Design review of a minibinder against a Mesorhizobium Panacea domain protein

Target, an antitoxin SocA-like Panacea domain-containing protein from an unclassified Mesorhizobium: MPYVDSRAIANWFIKRARRDGGRALSNMQLQKLVYFAHGWNMALHRHPLIRDEVQAWEFGPVIPTLYRALAPWGPDPVTQPIDAPRENLEPNERDVLEQVYAAYADYPASTLSSLTHRRGTPWERVFEPGRRGVVIPDNVIADYFSGLAEKR

Starting minibinder, 92 residues: MKKYERRPLTEEEFERLMKELEEFGEEILKKAEKFGKEKIKSILERVFDKLREKGGEILDEMEFMMIFYSELRKLLEENGISYADFFNEVSE

In silico complex, binder last:
């Protein structure tokens, strides 16, 4: 399966939220939703979802390419799709996105960040105070989410 | 036209972020009994005070959230509370 641009995944969530009573998600919420989708896709389908790098920032996992693309919105909810390549999502990828949306979209960004700060999470394992931009490797993410899938 | 650019938070943006974090703090307190509710409340109030001190110096949302989490970690650890243990308890 080909890797997908993180902006296309964010656009999927933006459009999905609009169908959900006109909901709008912030940059920081979208960072976490796309990150969770990436992790769950690896756990459930054994393949990375996004081609973009995930990094450990102070407030949790961030996809810097996506962060910069959403930065013009500041802290405001993102109400329109951003520029992104057109992507054809596989049915199993769309299933992951729906499940992630259902599980996480109702939470504020701070709550989503707190989930990523727990002991043993990919972020917690690599984050170093005072060091920005440490990469969170896909295998660390995959291992964590695969462990969560086994406990269900 | 929206372009990537770091810019200072507006007063409205700052207050909205503060309100969100204050609501988050209230949720944390409900789950923080193990660590001492008054101690955690005091720590959170000091974190919020730090953000207010920085107010007009904060360039963007990224810096705002970096200050929040780094100050929270510092104060938890100064009070003998493991950051990871804290978030295990309060994040469900």
């Amino acid at each position: 399966m080909p890797y997908v641009d993180s902006r296309a995944i964010a656009n999927w969530f933006i459009k999905r939220a609009r169908r959900d009573g006109g909901r709008a998600l912030s940059n920081m919420q979208l960072q976490k939703l796309v990150y969770f989708a990436h992790g769950w896709n690896m756990a459930l389908h054994r393949h990375p979802l996004i081609r973009d790098e995930v990094q450990a920032w102070e407030f949790g996992p961030v996809i810097p390419t996506l962060y910069r693309a959403l930065a013009p919105w500041g802290p405001d909810p993102v109400t329109q799709p951003i520029d992104a390549p057109r992507e054809n999502l596989e049915p199993n990828e769309r299933d992951v996105l729906e499940q992630v949306y259902a599980a996480y979209a109702d939470y504020p960004a701070s709550t989503l960040s707190s989930l990523t700060h727990r002991r043993g999470t990919p972020w917690e394992r690599v984050f170093e105070p005072g060091r920005r931009g440490v990469v969170i490797p896909d295998n660390v993410i995959a291992d964590y989410f695969s462990g969560l899938a086994e406990k269900r | 036209m929206k372009k990537y650019e770091r810019r200072p938070l507006t007063e409205e943006e700052f207050e909205r972020l503060m309100k969100e974090l204050e609501e988050f703090g209230e949720e944390i307190l409900k789950k923080a009994e193990k660590f001492g509710k008054e101690k955690i409340k005091s720590i959170l109030e000091r974190v919020f005070d730090k953000l207010r001190e920085k107010g007009g110096e904060i360039l963007d949302e990224m810096e705002f959230m970096m200050i929040f989490y780094s100050e929270l970690r510092k104060l938890l650890e100064e009070n003998g509370i493991s950051y990871a243990d804290f978030f295990n308890e309060v994040s469900e």

The target site combined helical residues around M28 and from A109 to H117 with loops bearing W57, E58, F59, P75, D76, R118, R119, F127 and P129. The binder's first helix lay along P75 and S110, its third faced M28 and the W57 to F59 loop, and its fourth met H117 to R119. Every structure and outcome here was computed, and none was measured. Each variant was made from, and compared with, the best design so far, called the template.

The first change, E20R, weakened predicted binding. In the binder's first helix, E20 had only grazed target P108, A109 and S110, whereas arginine hydrogen-bonded to the backbone of target P75. The charge reversal may have been unfavorable, but the contacts did not explain the loss.

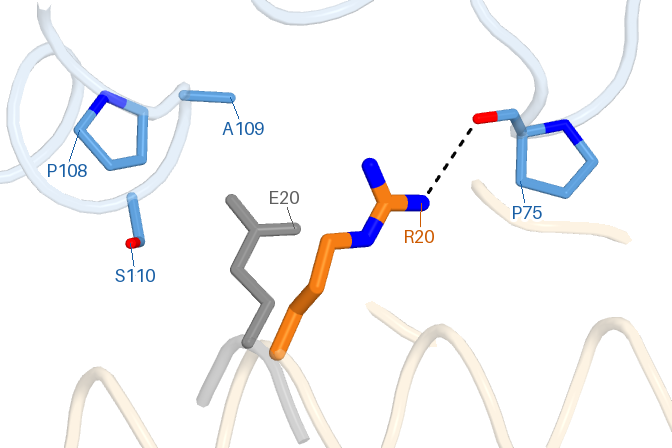
E20R is shown with target P75, P108, A109 and S110, with the old side chain in gray, the new one in orange and target residues in blue. Dashes in these pictures mark polar contacts in a single prediction; only those that persist from model to model count as bonds in the text.

L21M and M62F together made the binder more likely to bind, by the model. In the first helix, M21 settled against target S110, which leucine had scarcely reached. In the third, M62 had rested on target W57, while F62 also met target N27, M28, Q31, F59, V62 and Y67. An aromatic ring filling this largely hydrophobic pocket was a plausible source of the gain, though neither change was tested alone. Both entered the template.

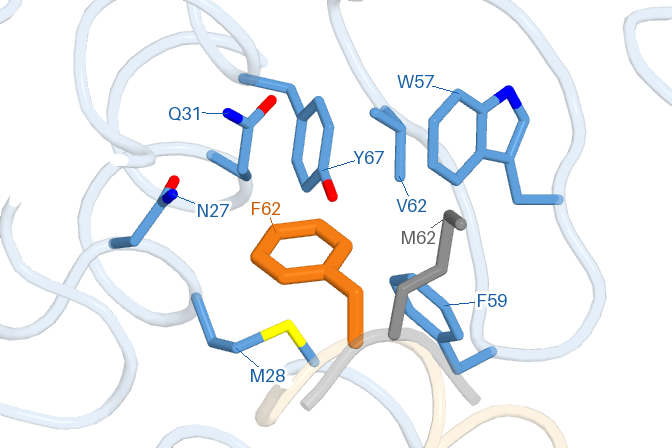
M62F is shown with target N27, M28, Q31, W57, F59, V62 and Y67.

With Y69V, predicted binding was weaker. Y69, in the third helix, had lain against target E58, F59 and H117. Valine kept E58 and H117 but lost F59, as did the binder's F62, although binder S70 gained a hydrogen bond to target E58. The short, branched side chain probably could not replace a ring between the target's aromatic residues.

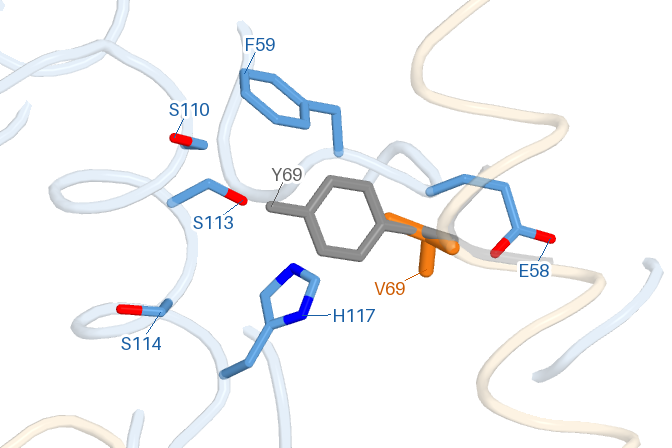
Y69V is shown with target E58, F59, S110, S113, S114 and H117.

N88D left predicted binding about the same. In the fourth helix, N88 had made hydrogen bonds involving the backbone with target R118 and R119. Aspartate traded these for a salt bridge to R118, apparently an even exchange, and the template kept asparagine.

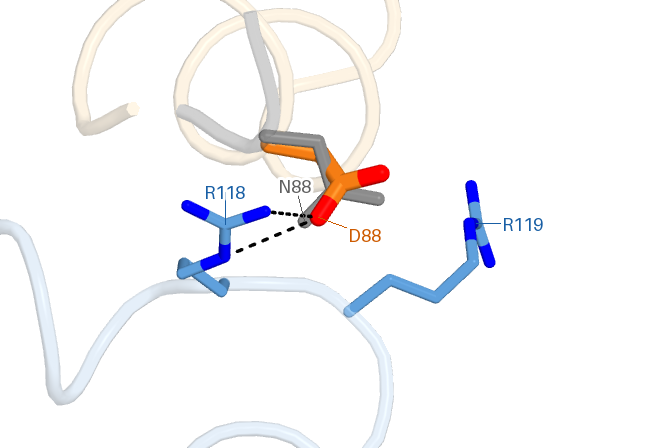
N88D is shown with target R118 and R119.

A variant pairing M65F with R73T, both in the third helix, was far less likely to bind, by the model. F65 kept methionine's contacts with target M28 and F59 and added A109 and S110. T73 made no lasting contact, whereas arginine had reached target F127 and P129, and binder Y83 lost its hold on target H117. Crowding at 65, lost reach at 73, or both could have been responsible.

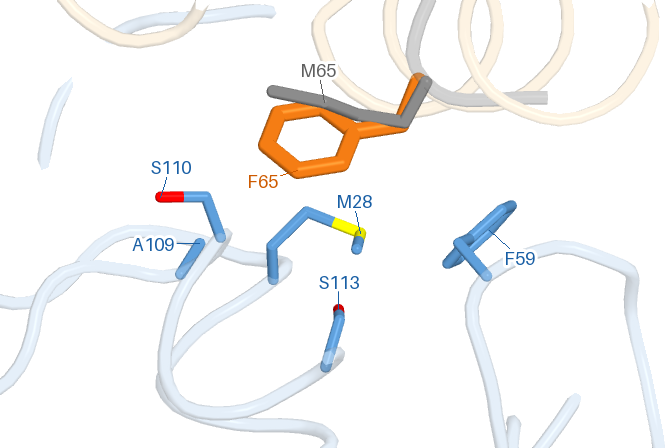
M65F is shown with target M28, F59, A109, S110 and S113.

Predicted binding was stronger with M66E, which was carried forward. In the template, this third-helix methionine had touched target E58 and F59; glutamate kept only E58, and binder L17 left target P75. These contacts did not account for the gain. E66 formed a salt bridge with target R132 in several later models, so attraction to that arginine may have helped.

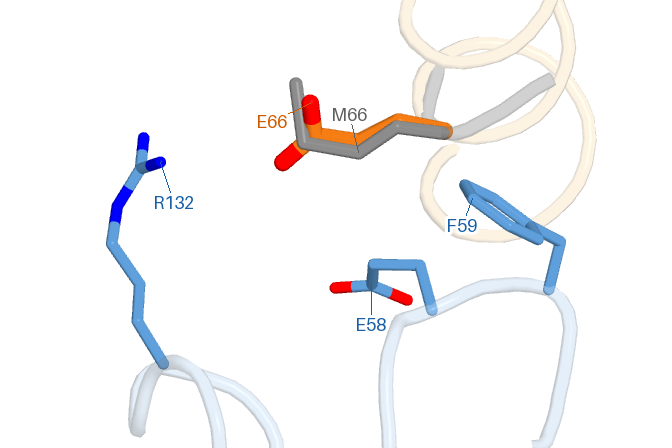
M66E is shown with target E58, F59 and R132.

Combining R73M and E92Q weakened predicted binding. R73 by now formed a salt bridge with target E58 while lying against F127 and P129. Methionine touched E58, W123 and F127 but offered no charge. At the binder's C-terminus, glutamine gave up E92's salt bridge to target R118, and binder Y83 again lost target H117. Either missing charge pair could have mattered.

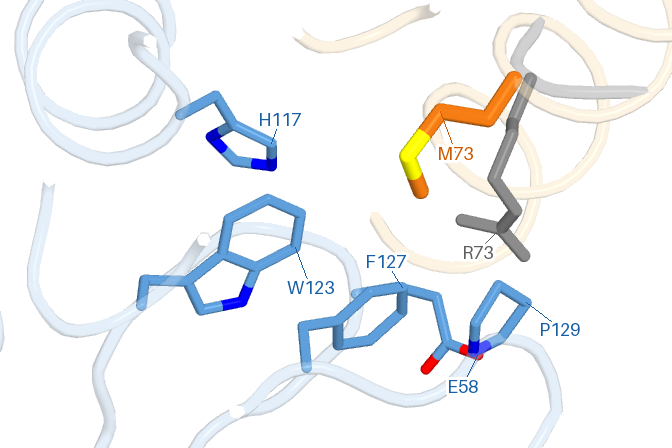
R73M is shown with target E58, H117, W123, F127 and P129.

R73L on its own made the binder less likely to bind, by the model. Leucine retained target F127 but lost P129 and the salt bridge to E58, and binder Y83 parted from target H117. Binder E66 paired with target R132 but also sat near the like charge of E58. This suggested that arginine supplied both reach and a counter-charge between the acidic groups.

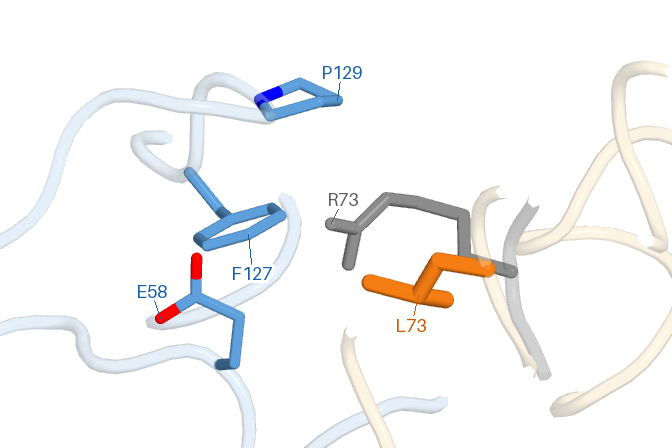
R73L is shown with target E58, F127 and P129.

E20M with R73K also gave weaker predicted binding. M20 merely brushed target M28, in place of glutamate's faint contacts around S110. K73 touched target P129 but lost F127 and the E58 salt bridge. Positive charge alone may not substitute for arginine's longer, flat-ended side chain, although the change at 20 could have shared the cost.

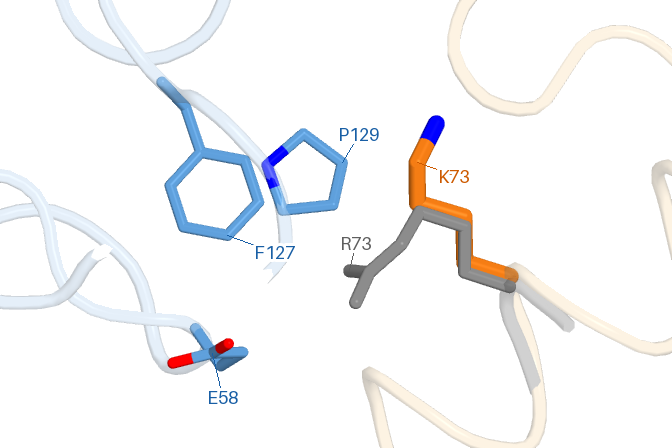
R73K is shown with target E58, F127 and P129.

The M21F variant was less likely to bind, by the model. Phenylalanine touched target S110 just as methionine had, and binder E20 and Y69 even gained hydrogen bonds in that region. The contacts left the result unexplained; a rigid ring may have fitted less comfortably than a flexible chain.

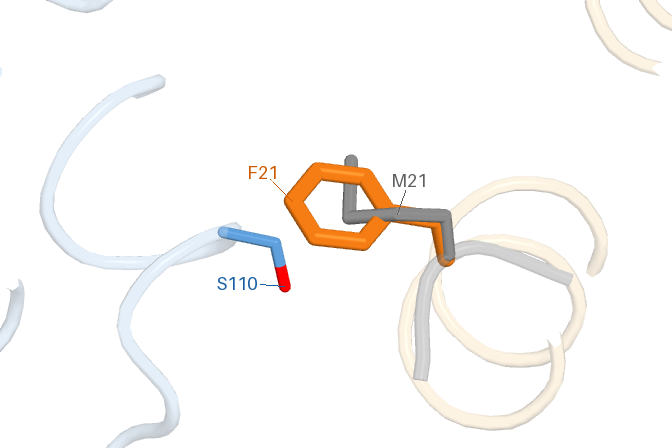
M21F is shown with target S110.

When E61K was joined with E92S, predicted binding became far weaker. In the third helix, lysine met target M28 and P75 as glutamate had, but with the opposite charge. S92 lost the salt bridge to target R118, and binder R73 slipped off target F127. Both changes removed an acid, which may suit this arginine-bearing site poorly, but their effects were not separated.

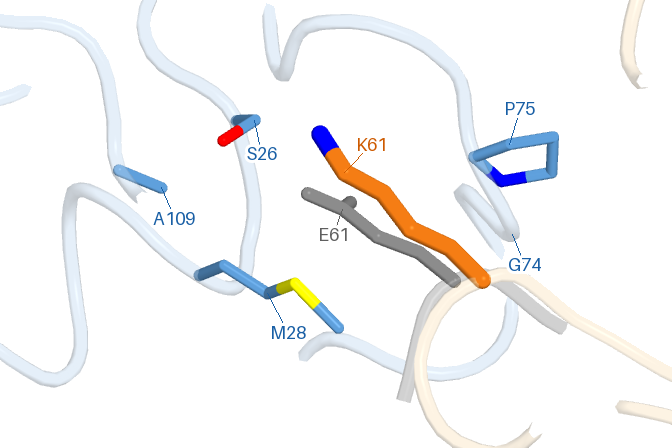
E61K is shown with target S26, M28, G74, P75 and A109.

R16Q made little difference to predicted binding and was not kept. The first-helix arginine had formed a salt bridge with target D76, while glutamine found no stable partner. That charge pair seemed to contribute little, as is common for salt bridges exposed to water.

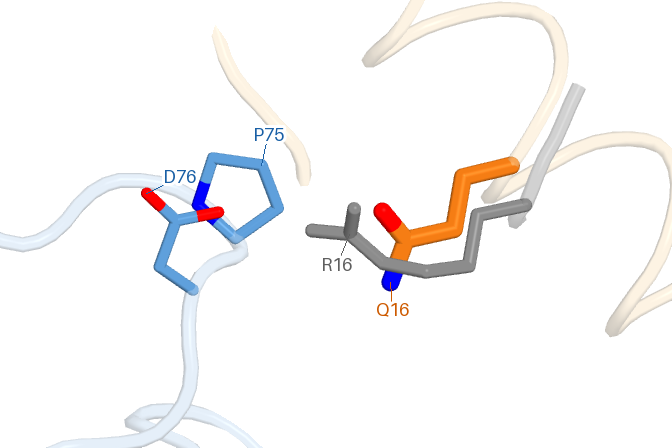
R16Q is shown with target P75 and D76.

After E20Y, the binder was about as likely to bind, by the model. Where glutamate had made only glancing contact, tyrosine lay against target P108 and S110 and hydrogen-bonded to S110 and the backbone of A109. The new bonds may only have replaced bonds to water, and the template kept E20.

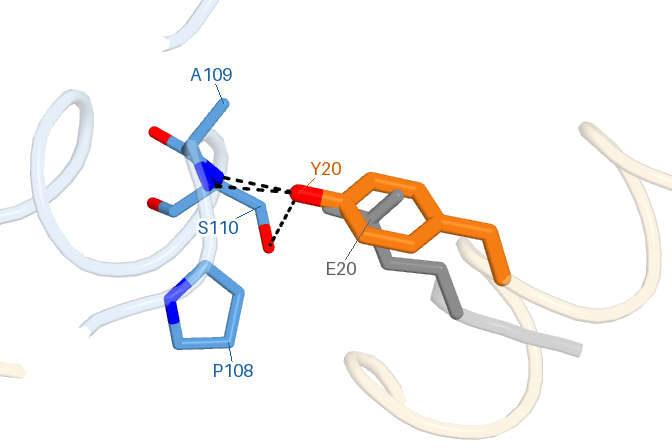
E20Y is shown with target P108, A109 and S110.

Y69F strengthened predicted binding and joined the template. Phenylalanine kept tyrosine's contacts with target F59 and H117 and added S113, while binder E20 gained a hydrogen bond to target S110 and binder S91 met target L115. Taken with the valine result, this suggested that the position needed a ring, and that the hydroxyl was awkward to accommodate.

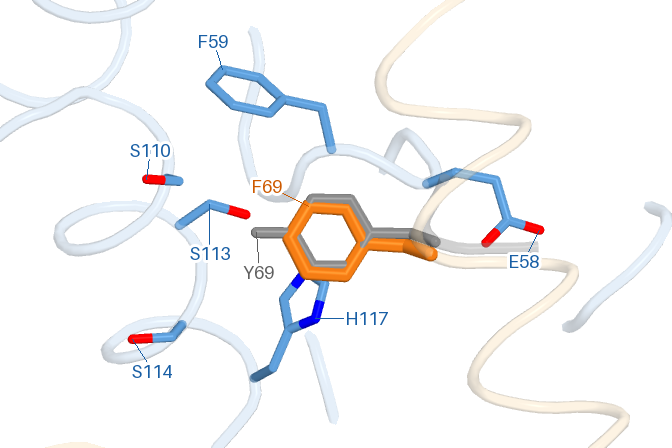
Y69F is shown with target E58, F59, S110, S113, S114 and H117.

Predicted binding was essentially unchanged by S91T, so serine stayed. In the binder's tail, both residues touched target S114, L115 and R118 and hydrogen-bonded to R118, though threonine lost an additional backbone bond to it. The extra methyl group apparently offered no net benefit.

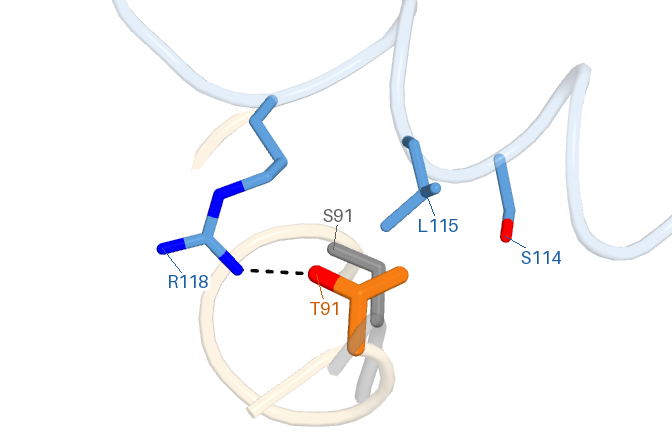
S91T is shown with target S114, L115 and R118.

The best design carried L21M, M62F, M66E and Y69F. Its predicted binding was far stronger than that of the starting design, and its interface was modelled with confidence.

Final sequence: MKKYERRPLTEEEFERLMKEMEEFGEEILKKAEKFGKEKIKSILERVFDKLREKGGEILDEFEFMEIFFSELRKLLEENGISYADFFNEVSE

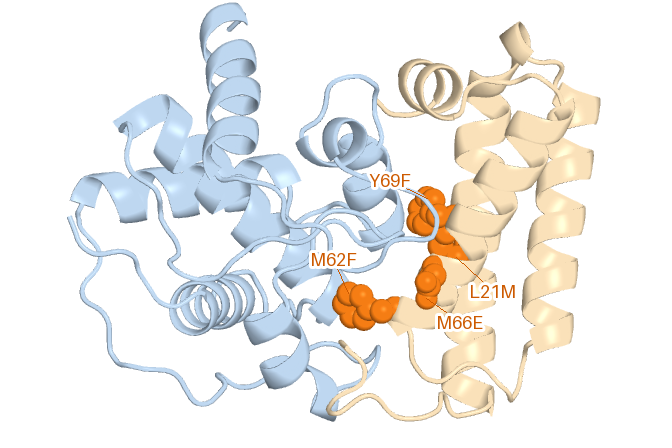
The whole final complex is shown with the target in pale blue, the binder in pale orange and the side chains that differ from the start as orange spheres.

The predictions favored an interface centered on the binder's third helix: phenylalanine at 62 in the pocket by target W57, F59 and Y67, a ring without a hydroxyl at 69 between target F59 and H117, glutamate at 66 near target R132, and arginine at 73 spanning target E58, F127 and P129. Methionine was preferred to phenylalanine at binder 21, although M21 and F62 were only ever introduced together. Binder positions 16, 88 and 91 tolerated the similar or polar replacements tried, and 20 tolerated tyrosine. The predictions argued against arginine at 20, valine at 69 and replacing R73. Binder E61, M65 and E92 also looked worth retaining, with less certainty, because each was changed only alongside another residue.